Researcher: How does a binder cover a hydrophobic patch while also suiting the charged, mostly acidic rim around it? That is the problem posed by this largely helical site on a pyrin domain-containing protein from Percomorphaceae.

The target sequence is: MATPADLLEILEDLADEEFEKFKWYLQQAEDLKDFPAISRSKLDNANRMTTVSELKETHNTDAVVVTIKVLKMIRRNDLVQRLSNINPQRADRTLLLGSQD

The starting minibinder is: SATRYFFRQAFLIYLRGYFDGQDPQETLARYQQLYAEADANPNVDPQFKRAFKEMIDGYAEIAKEKDPDERKRRARANFSRFYEQYIAIRRAQ

The predicted pose of the binder on its target:
């Protein structure tokens, strides 16, 4: 399973504009559906380190799945693939097989 | 890079202290042990070594805080400042 340090490195590969979109999607209960939204007050002006800390606090064991979901929404499937390759899980097996060898 | 490796290890120590209710003196000791390794490594950026030492000095004062919630809040702010210094160092080169 990917560690929070792996999540931080992924977020560091987002341009600042992409990172702001990432934080915006974390706040959208409608888009996250099965996962709770993180409140705006916790993410407003949060850097990537603080955002990973909030992800772990809110989503705990689901932090990687939520990160993958949001990365897809901002169309960074290259980063989705990198996360999936670290510790492929049953939920991510279709993504790994369908997007890459 | 060596600097990135040591930042990654410092972040894992922060997370354990923040989420696992670890004795702050144990967290401080882990930071100090990691710093000793980083300081001895010639491939670690000298500005990073200084920022890391500043973070540890800040944490040593935070560890004296008796209120666990306030200690946790201050520890995150302290590590966040260190993170921003690390990013600034990376962006400079």
């Amino acid at each position: 399973m990917a560690t929070p340090a792996d999540l931080l490195e992924i977020l560091e590969d987002l341009a600042d504009e992409e990172f702001e979109k990432f934080k915006w999607y974390l706040q959208q209960a409608e888009d996250l559906k099965d996962f709770p939204a993180i409140s705006r007050s916790k993410l407003d002006n949060a850097n990537r380190m603080t955002t990973v800390s909030e992800l772990k606090e809110t989503h705990n064991t689901d932090a990687v799945v939520v990160t993958i979901k949001v990365l897809k929404m901002i169309r960074r499937n290259d980063l989705v693939q990198r996360l999936s390759n670290i510790n492929p899980q049953r939920a991510d097996r279709t993504l790994l097989l369908g997007s890459q060898d | 890079s060596a600097t990135r490796y040591f930042f990654r290890q410092a972040f894992l120590i922060y997370l354990r202290g923040y989420f696992d209710g670890q004795d702050p003196q144990e967290t401080l000791a882990r930071y100090q042990q990691l710093y000793a390794e980083a300081d001895a490594n010639p491939n670690v950026d000298p500005q990073f070594k200084r920022a890391f030492k500043e973070m540890i000095d800040g944490y040593a004062e935070i560890a004296k805080e008796k209120d666990p919630d306030e200690r946790k809040r201050r520890a995150r702010a302290n590590f966040s400042r260190f993170y921003e210094q690390y990013i600034a160092i990376r962006r400079a080169q």

Modeller: The patch comprises the target's Pro4, Ala5, Leu8, Met49 and Val52, and the binder meets it with helices 1 and 4. Every structure and outcome here is a computed view of the interface, not a laboratory measurement.

Researcher: On binder helix 4, Arg76 forms a salt bridge with target Glu54, and Ile87 grazes target Glu12. How does Arg76Leu/Ile87Arg affect affinity?

Modeller: Predicted affinity increases, and this candidate becomes the current lead. Leu76 lies against target Met49 and Thr50, and binder Lys72 gains a salt bridge to target Glu57. Arg87 sits near the like-charged target Arg48, so the leucine's nonpolar contact seems the likelier benefit, though neither replacement is tested alone.

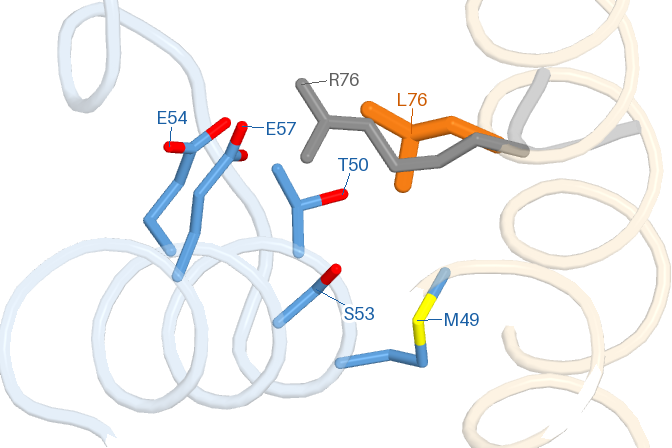
Arg76Leu near target Met49, Thr50 and Glu54, with the old side chain gray, the new one orange and target residues blue. These views use one predicted model apiece and draw its polar contacts as dashes; only those that persist from model to model count as bonds in the text.

Researcher: Binder Phe19 rests against target Lys56 and Glu57, while binder Glu84 hydrogen-bonds to target Asn47. Does Phe19Arg/Glu84Tyr still hold on as well?

Modeller: Yes, about as well in the prediction, so the lead stays. Arg19 only brushes target Glu57, as Tyr84 does target Asn47. Binder Leu12, Tyr14 and Leu15 gain packing, but the Lys72 bridge and Tyr14's hydrogen bond to target Ser53 disappear. Gains and losses may cancel.

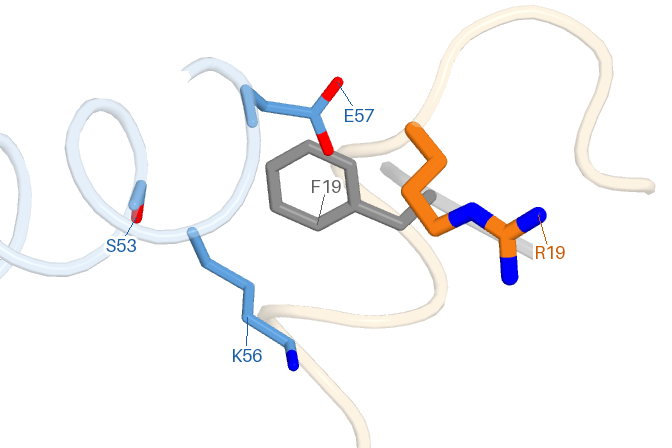
Phe19Arg beside target Ser53, Lys56 and Glu57.

Researcher: Phe11, on binder helix 1, spans the whole hydrophobic patch. Is Phe11Leu predicted to bind more strongly?

Modeller: No, it is predicted to bind more weakly and is set aside. Leu11 keeps only target Ala5. The reduced coverage may outweigh new polar links from binder Ser80 and Arg87 to target Thr50 and Asp16, respectively.

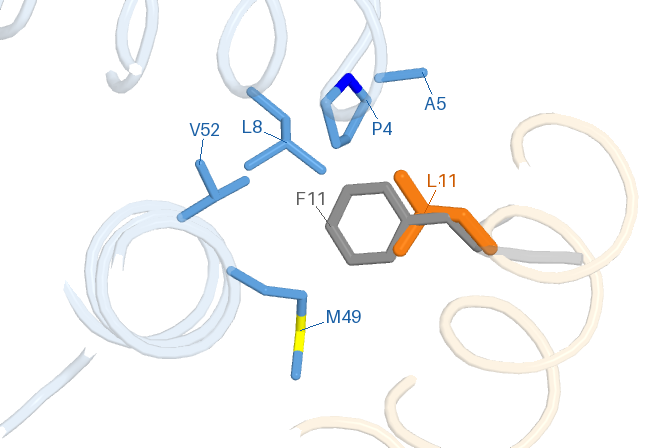
Phe11Leu among target Pro4, Ala5, Leu8, Met49 and Val52.

Researcher: Binder Arg4, early in helix 1, forms a salt bridge with target Glu9. Is it true that Arg4Tyr would leave binding unaffected?

Modeller: Yes, modelled binding is essentially unaffected, and the lead keeps arginine. Tyr4 hydrogen-bonds to target Glu9 and lies against both it and target Ser99, which plausibly compensates for the lost charge pair.

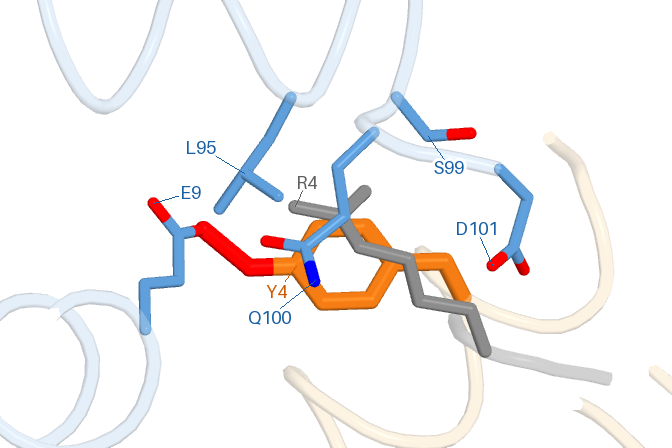
Arg4Tyr with target Glu9, Leu95 and Ser99.

Researcher: Binder Phe11 covers the patch, while binder Tyr18 skims target Ser53 and Glu57. Does Phe11Val/Tyr18Leu do anything to binding at all?

Modeller: Not really: it is predicted to be neutral and is not kept. Val11 touches target Ala5 and Met49, and Leu18 hardly reaches target Ser53. Extra packing by binder Tyr14 and Leu15 may compensate, but the contacts do not clearly explain why this pair is tolerated when Phe11Leu is not.

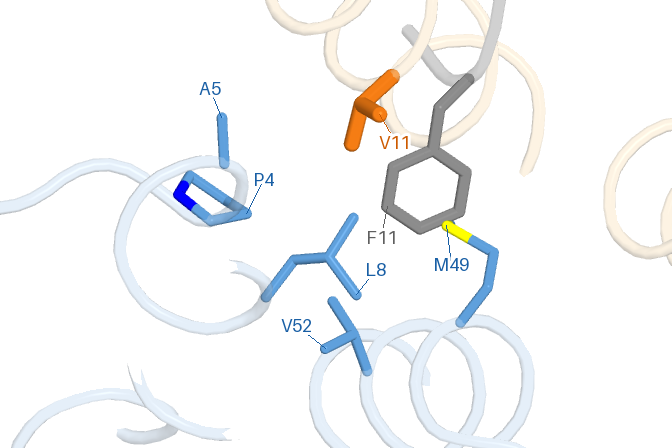
Phe11Val facing target Pro4, Ala5, Leu8, Met49 and Val52.

Researcher: Binder Leu15 sits one turn from Phe11, and both touch target Pro4. What is the effect of Phe11Leu/Leu15Lys?

Modeller: Computed affinity decreases, so the lead stands. Lys15 still touches target Pro4, while Leu11 reaches target Pro4, Ala5 and Leu8 but misses Met49 and Val52. Leucine may again fit the patch poorly, though the lysine's share is unclear.

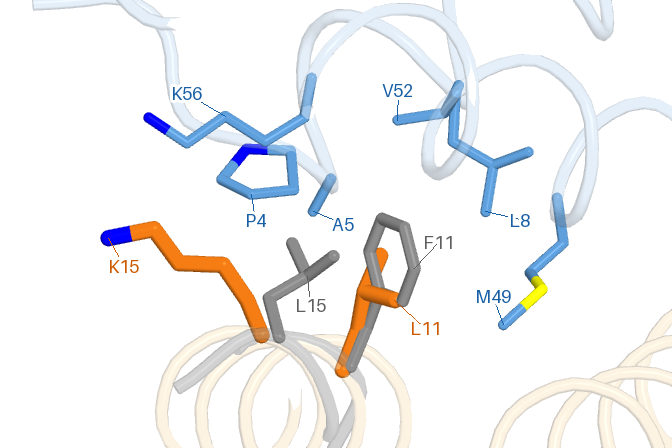
Phe11Leu/Leu15Lys near target Pro4, Leu8, Met49 and Lys56.

Researcher: Binder Glu84 has that hydrogen bond to Asn47, in a target loop. Does Glu84Phe hold on as well as the current lead?

Modeller: No, it is expected to hold less well and is dropped. Phe84 leans on target Asn47 without bonding to it, and binder Ser80 and Tyr14 lose their hydrogen bonds to target Asn47 and Ser53. Despite added packing along helix 1, this spot may prefer a polar group, which the earlier tyrosine at least has.

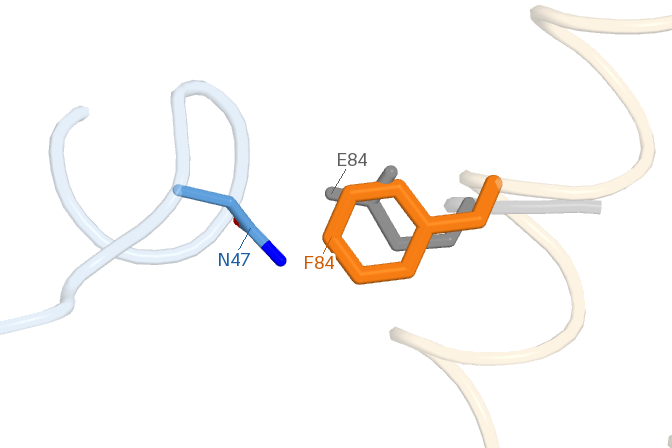
Glu84Phe next to target Asn47.

Researcher: Back on helix 1, binder Phe19 lies against target Lys56 and Glu57. Does Phe19Asp improve binding?

Modeller: Yes, the predicted gain is large, and this becomes the current lead. Asp19 makes no lasting target contact, but the target's C-terminal tail now engages: binder Ser1 hydrogen-bonds to its Gln100, backbone to backbone, and to its Asp101, while binder Arg4 meets its Leu95. Removing a bulky ring from a charged rim may help, though local contacts do not explain so large a gain.

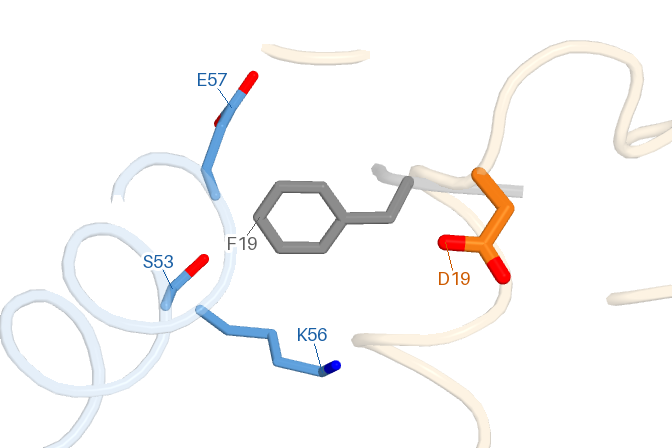
Phe19Asp beside target Ser53, Lys56 and Glu57.

Researcher: Arg30, on binder helix 2, has no consistent contact with the target. Would Arg30Ser leave binding unaffected?

Modeller: Essentially yes, by the prediction, and the lead is unchanged. Ser30 also stays off the interface, which probably explains it. Binder Asp19 now appears near the like-charged target Glu57, with no evident cost.

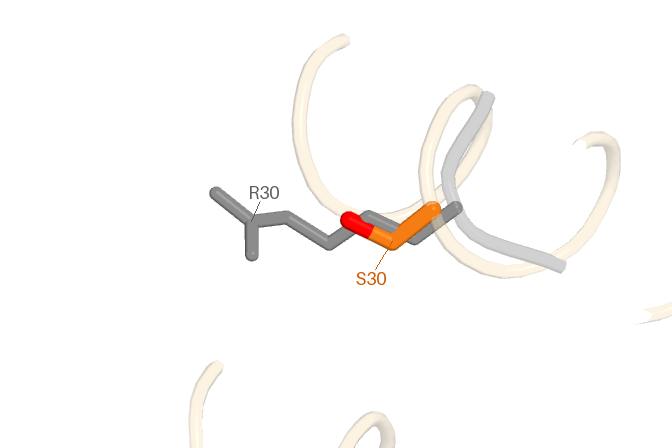
Arg30Ser, with no target residue close enough to draw.

Researcher: Binder Arg4 pairs with target Glu9 and touches target Leu95. Binder Arg8 lies over target Ala5 and bridges to target Asp6, Glu9 and Asp92. Does Arg4Leu/Arg8Lys do anything to binding?

Modeller: Yes, it greatly weakens predicted binding and is rejected. Leu4 scarcely reaches target Glu9. Lys8 keeps target Ala5 and Glu9 but loses both aspartates, and binder Ser1 loses its hydrogen bonds to the tail. Arginine's broad guanidinium group can engage several carboxylates more readily than lysine's amine, a likely factor, although the two replacements cannot be separated.

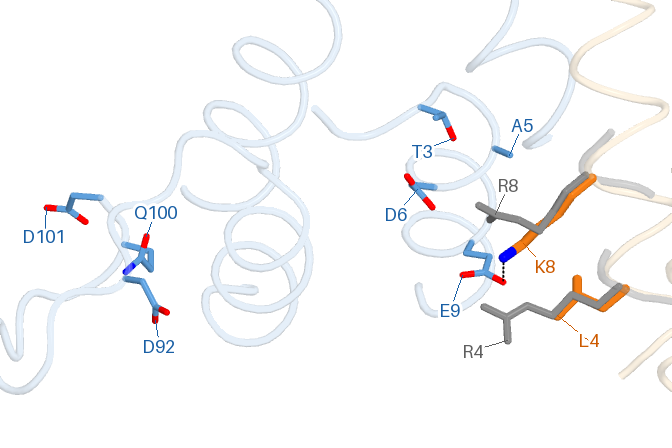
Arg4Leu/Arg8Lys near target Ala5, Asp6, Glu9 and Asp92.

Researcher: Binder Phe6 touches Leu96 in the target's tail, and binder Arg87 lies against target Glu12, near target Arg48. What does Phe6Asp/Arg87His do to affinity?

Modeller: Predicted affinity decreases, so neither is kept. Asp6 has no stable partner, His87 only grazes target Glu12, and binder Ser1 and Arg4 lose tail contacts. Those losses may outweigh relief of the charge repulsion and a new bridge from binder Asp19 to target Lys56.

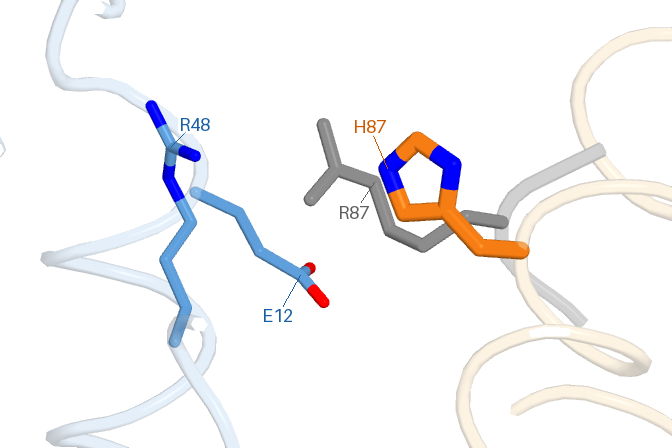
Arg87His with target Glu12 and Arg48.

Researcher: Binder Ala2 just brushes target Leu95, and binder Asp19 has no settled partner. Does Ala2Met/Asp19Ala still hold on as well?

Modeller: Yes, and even better in the prediction, making it the current lead. Met2 makes no regular contact, but Ala19 tucks against target Lys56 and Glu57. Binder Tyr14 and Tyr18 settle onto target Ser53, and Tyr18 hydrogen-bonds to target Glu54, although contacts with target Asp92 are lost. A small, uncharged residue may let helix 1 seat more closely, but a contribution from Met2 remains possible.

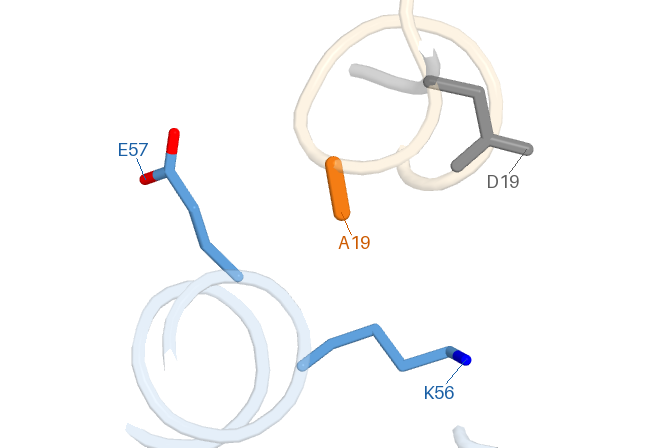
Asp19Ala near target Lys56 and Glu57, with the old binder laid onto the new pose.

Researcher: Lys72, on binder helix 4, forms a salt bridge with target Glu57. Is Lys72Arg predicted to bind more strongly?

Modeller: No, the prediction is comparable, so lysine stays. Arg72 makes the same bridge, suggesting that either positive side chain serves, although binder Tyr18 slips off target Glu57.

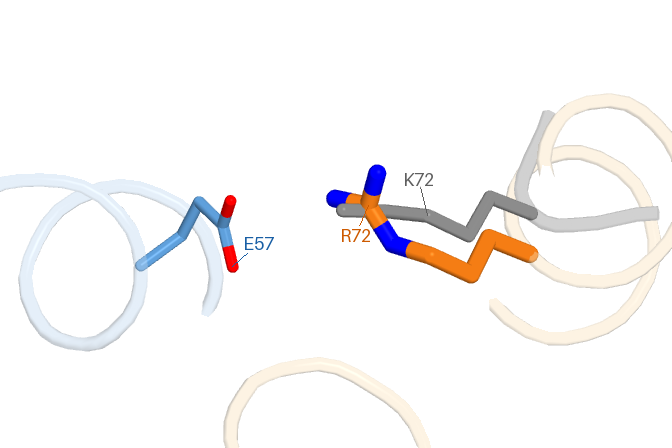
Lys72Arg beside target Glu57.

Researcher: Binder Ser1 touches the target's terminal Asp101, and binder Arg90 forms a salt bridge with it. Does Ser1Asn/Arg90His improve binding?

Modeller: No, it is computed to be roughly neutral and is not adopted. Neither new residue stays in touch with the target, so these contacts at the tail's tip probably contribute little in this lead.

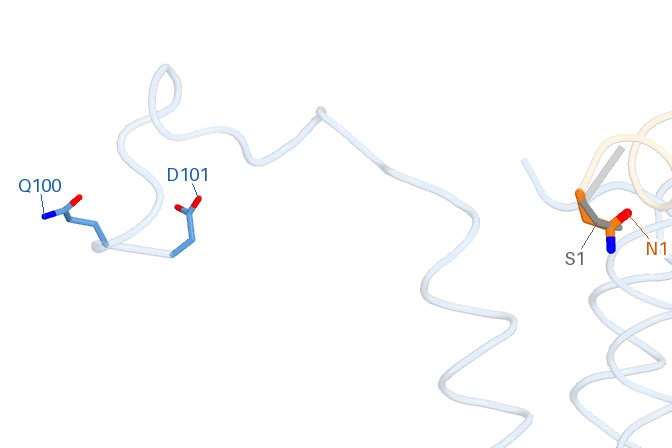
Ser1Asn near target Gln100 and Asp101.

Researcher: Binder Tyr14 lies on target Met49 and Ser53, hydrogen-bonding to the serine. Binder Tyr18 lies on target Ser53, Glu54 and Glu57, hydrogen-bonding to Glu54. Is it true that Tyr14Phe/Tyr18Phe would leave binding unaffected?

Modeller: Yes, predicted binding is essentially unaffected, and the tyrosines stay. Both hydrogen bonds vanish and Phe14 only skims its neighbours, but Phe18 keeps its packing. The hydroxyls seem dispensable, perhaps because water competes for the same partners.

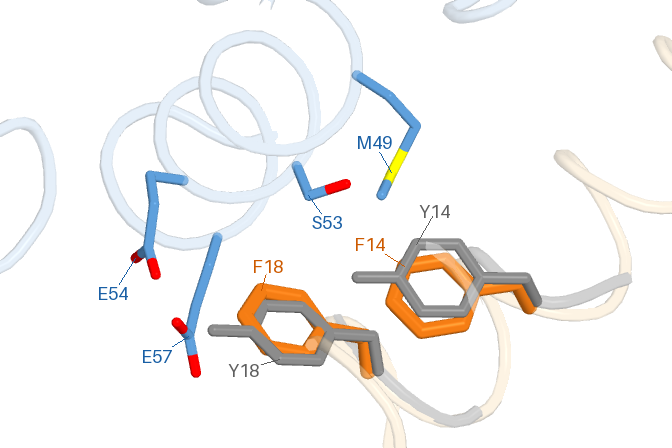
Tyr14Phe/Tyr18Phe with target Met49, Ser53, Glu54 and Glu57.

Researcher: Binder Met2, at the start of helix 1, has no persistent target contact. Does Met2Tyr do anything at all?

Modeller: Not really: modelled binding is about the same, and the lead holds. Tyr2 reaches target Leu96, while binder Tyr5 and Gln9 engage target Asp92. These extra tail contacts apparently add little.

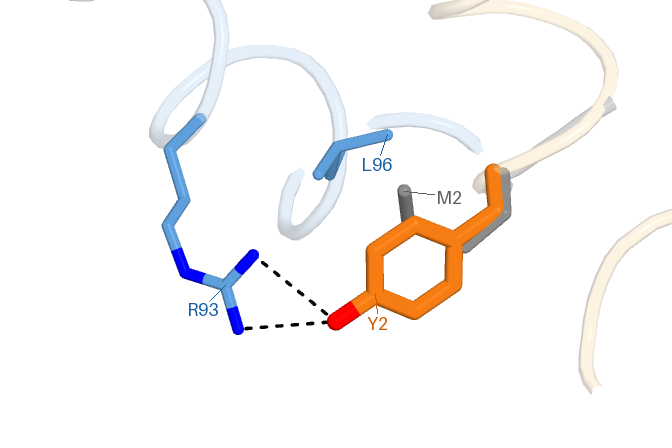
Met2Tyr near target Arg93 and Leu96.

Researcher: Which candidate is best overall?

Modeller: The one carrying Ala2Met/Phe19Ala/Arg76Leu/Ile87Arg relative to the start. It is predicted to bind far better, and its interface is modelled with confidence.

Its sequence is: SMTRYFFRQAFLIYLRGYADGQDPQETLARYQQLYAEADANPNVDPQFKRAFKEMIDGYAEIAKEKDPDERKRRALANFSRFYEQYRAIRRAQ

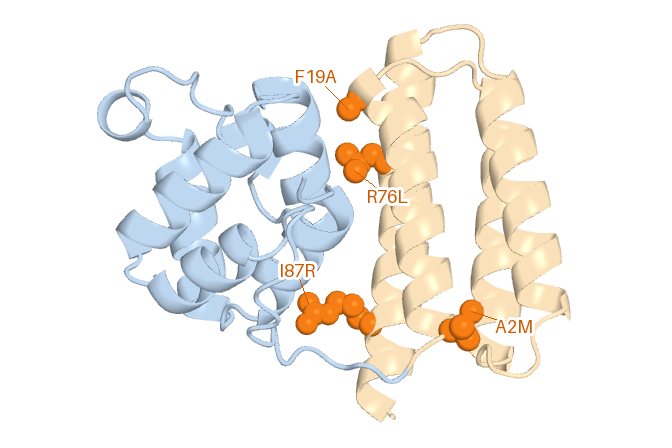
The final complex, with the target pale blue, the binder pale orange and side chains that differ from the start as orange spheres.

Researcher: So what does this target want from a binder?

Modeller: The predictions favor a hydrophobic centre, with binder Phe7, Phe11, Phe79 and Tyr83 covering the patch around target Leu8 and Met49. Of these, only position 11 is varied: leucine is disfavored, while valine is tolerated alongside Tyr18Leu. Nearby, binder Leu76 is favored, at least together with Arg87.

At the acidic rim, they favor binder Arg8 facing target Asp6 and Glu9, with arginine or tyrosine at binder position 4 to bond to that glutamate. Lysine and arginine both suit binder position 72. Binder position 19 does best with a small side chain, and position 84 with a polar one rather than phenylalanine. The pairs Arg4Leu/Arg8Lys and Phe6Asp/Arg87His are best avoided, while the hydroxyls of binder Tyr14 and Tyr18 and added contacts with the target's tail make little difference to predicted binding.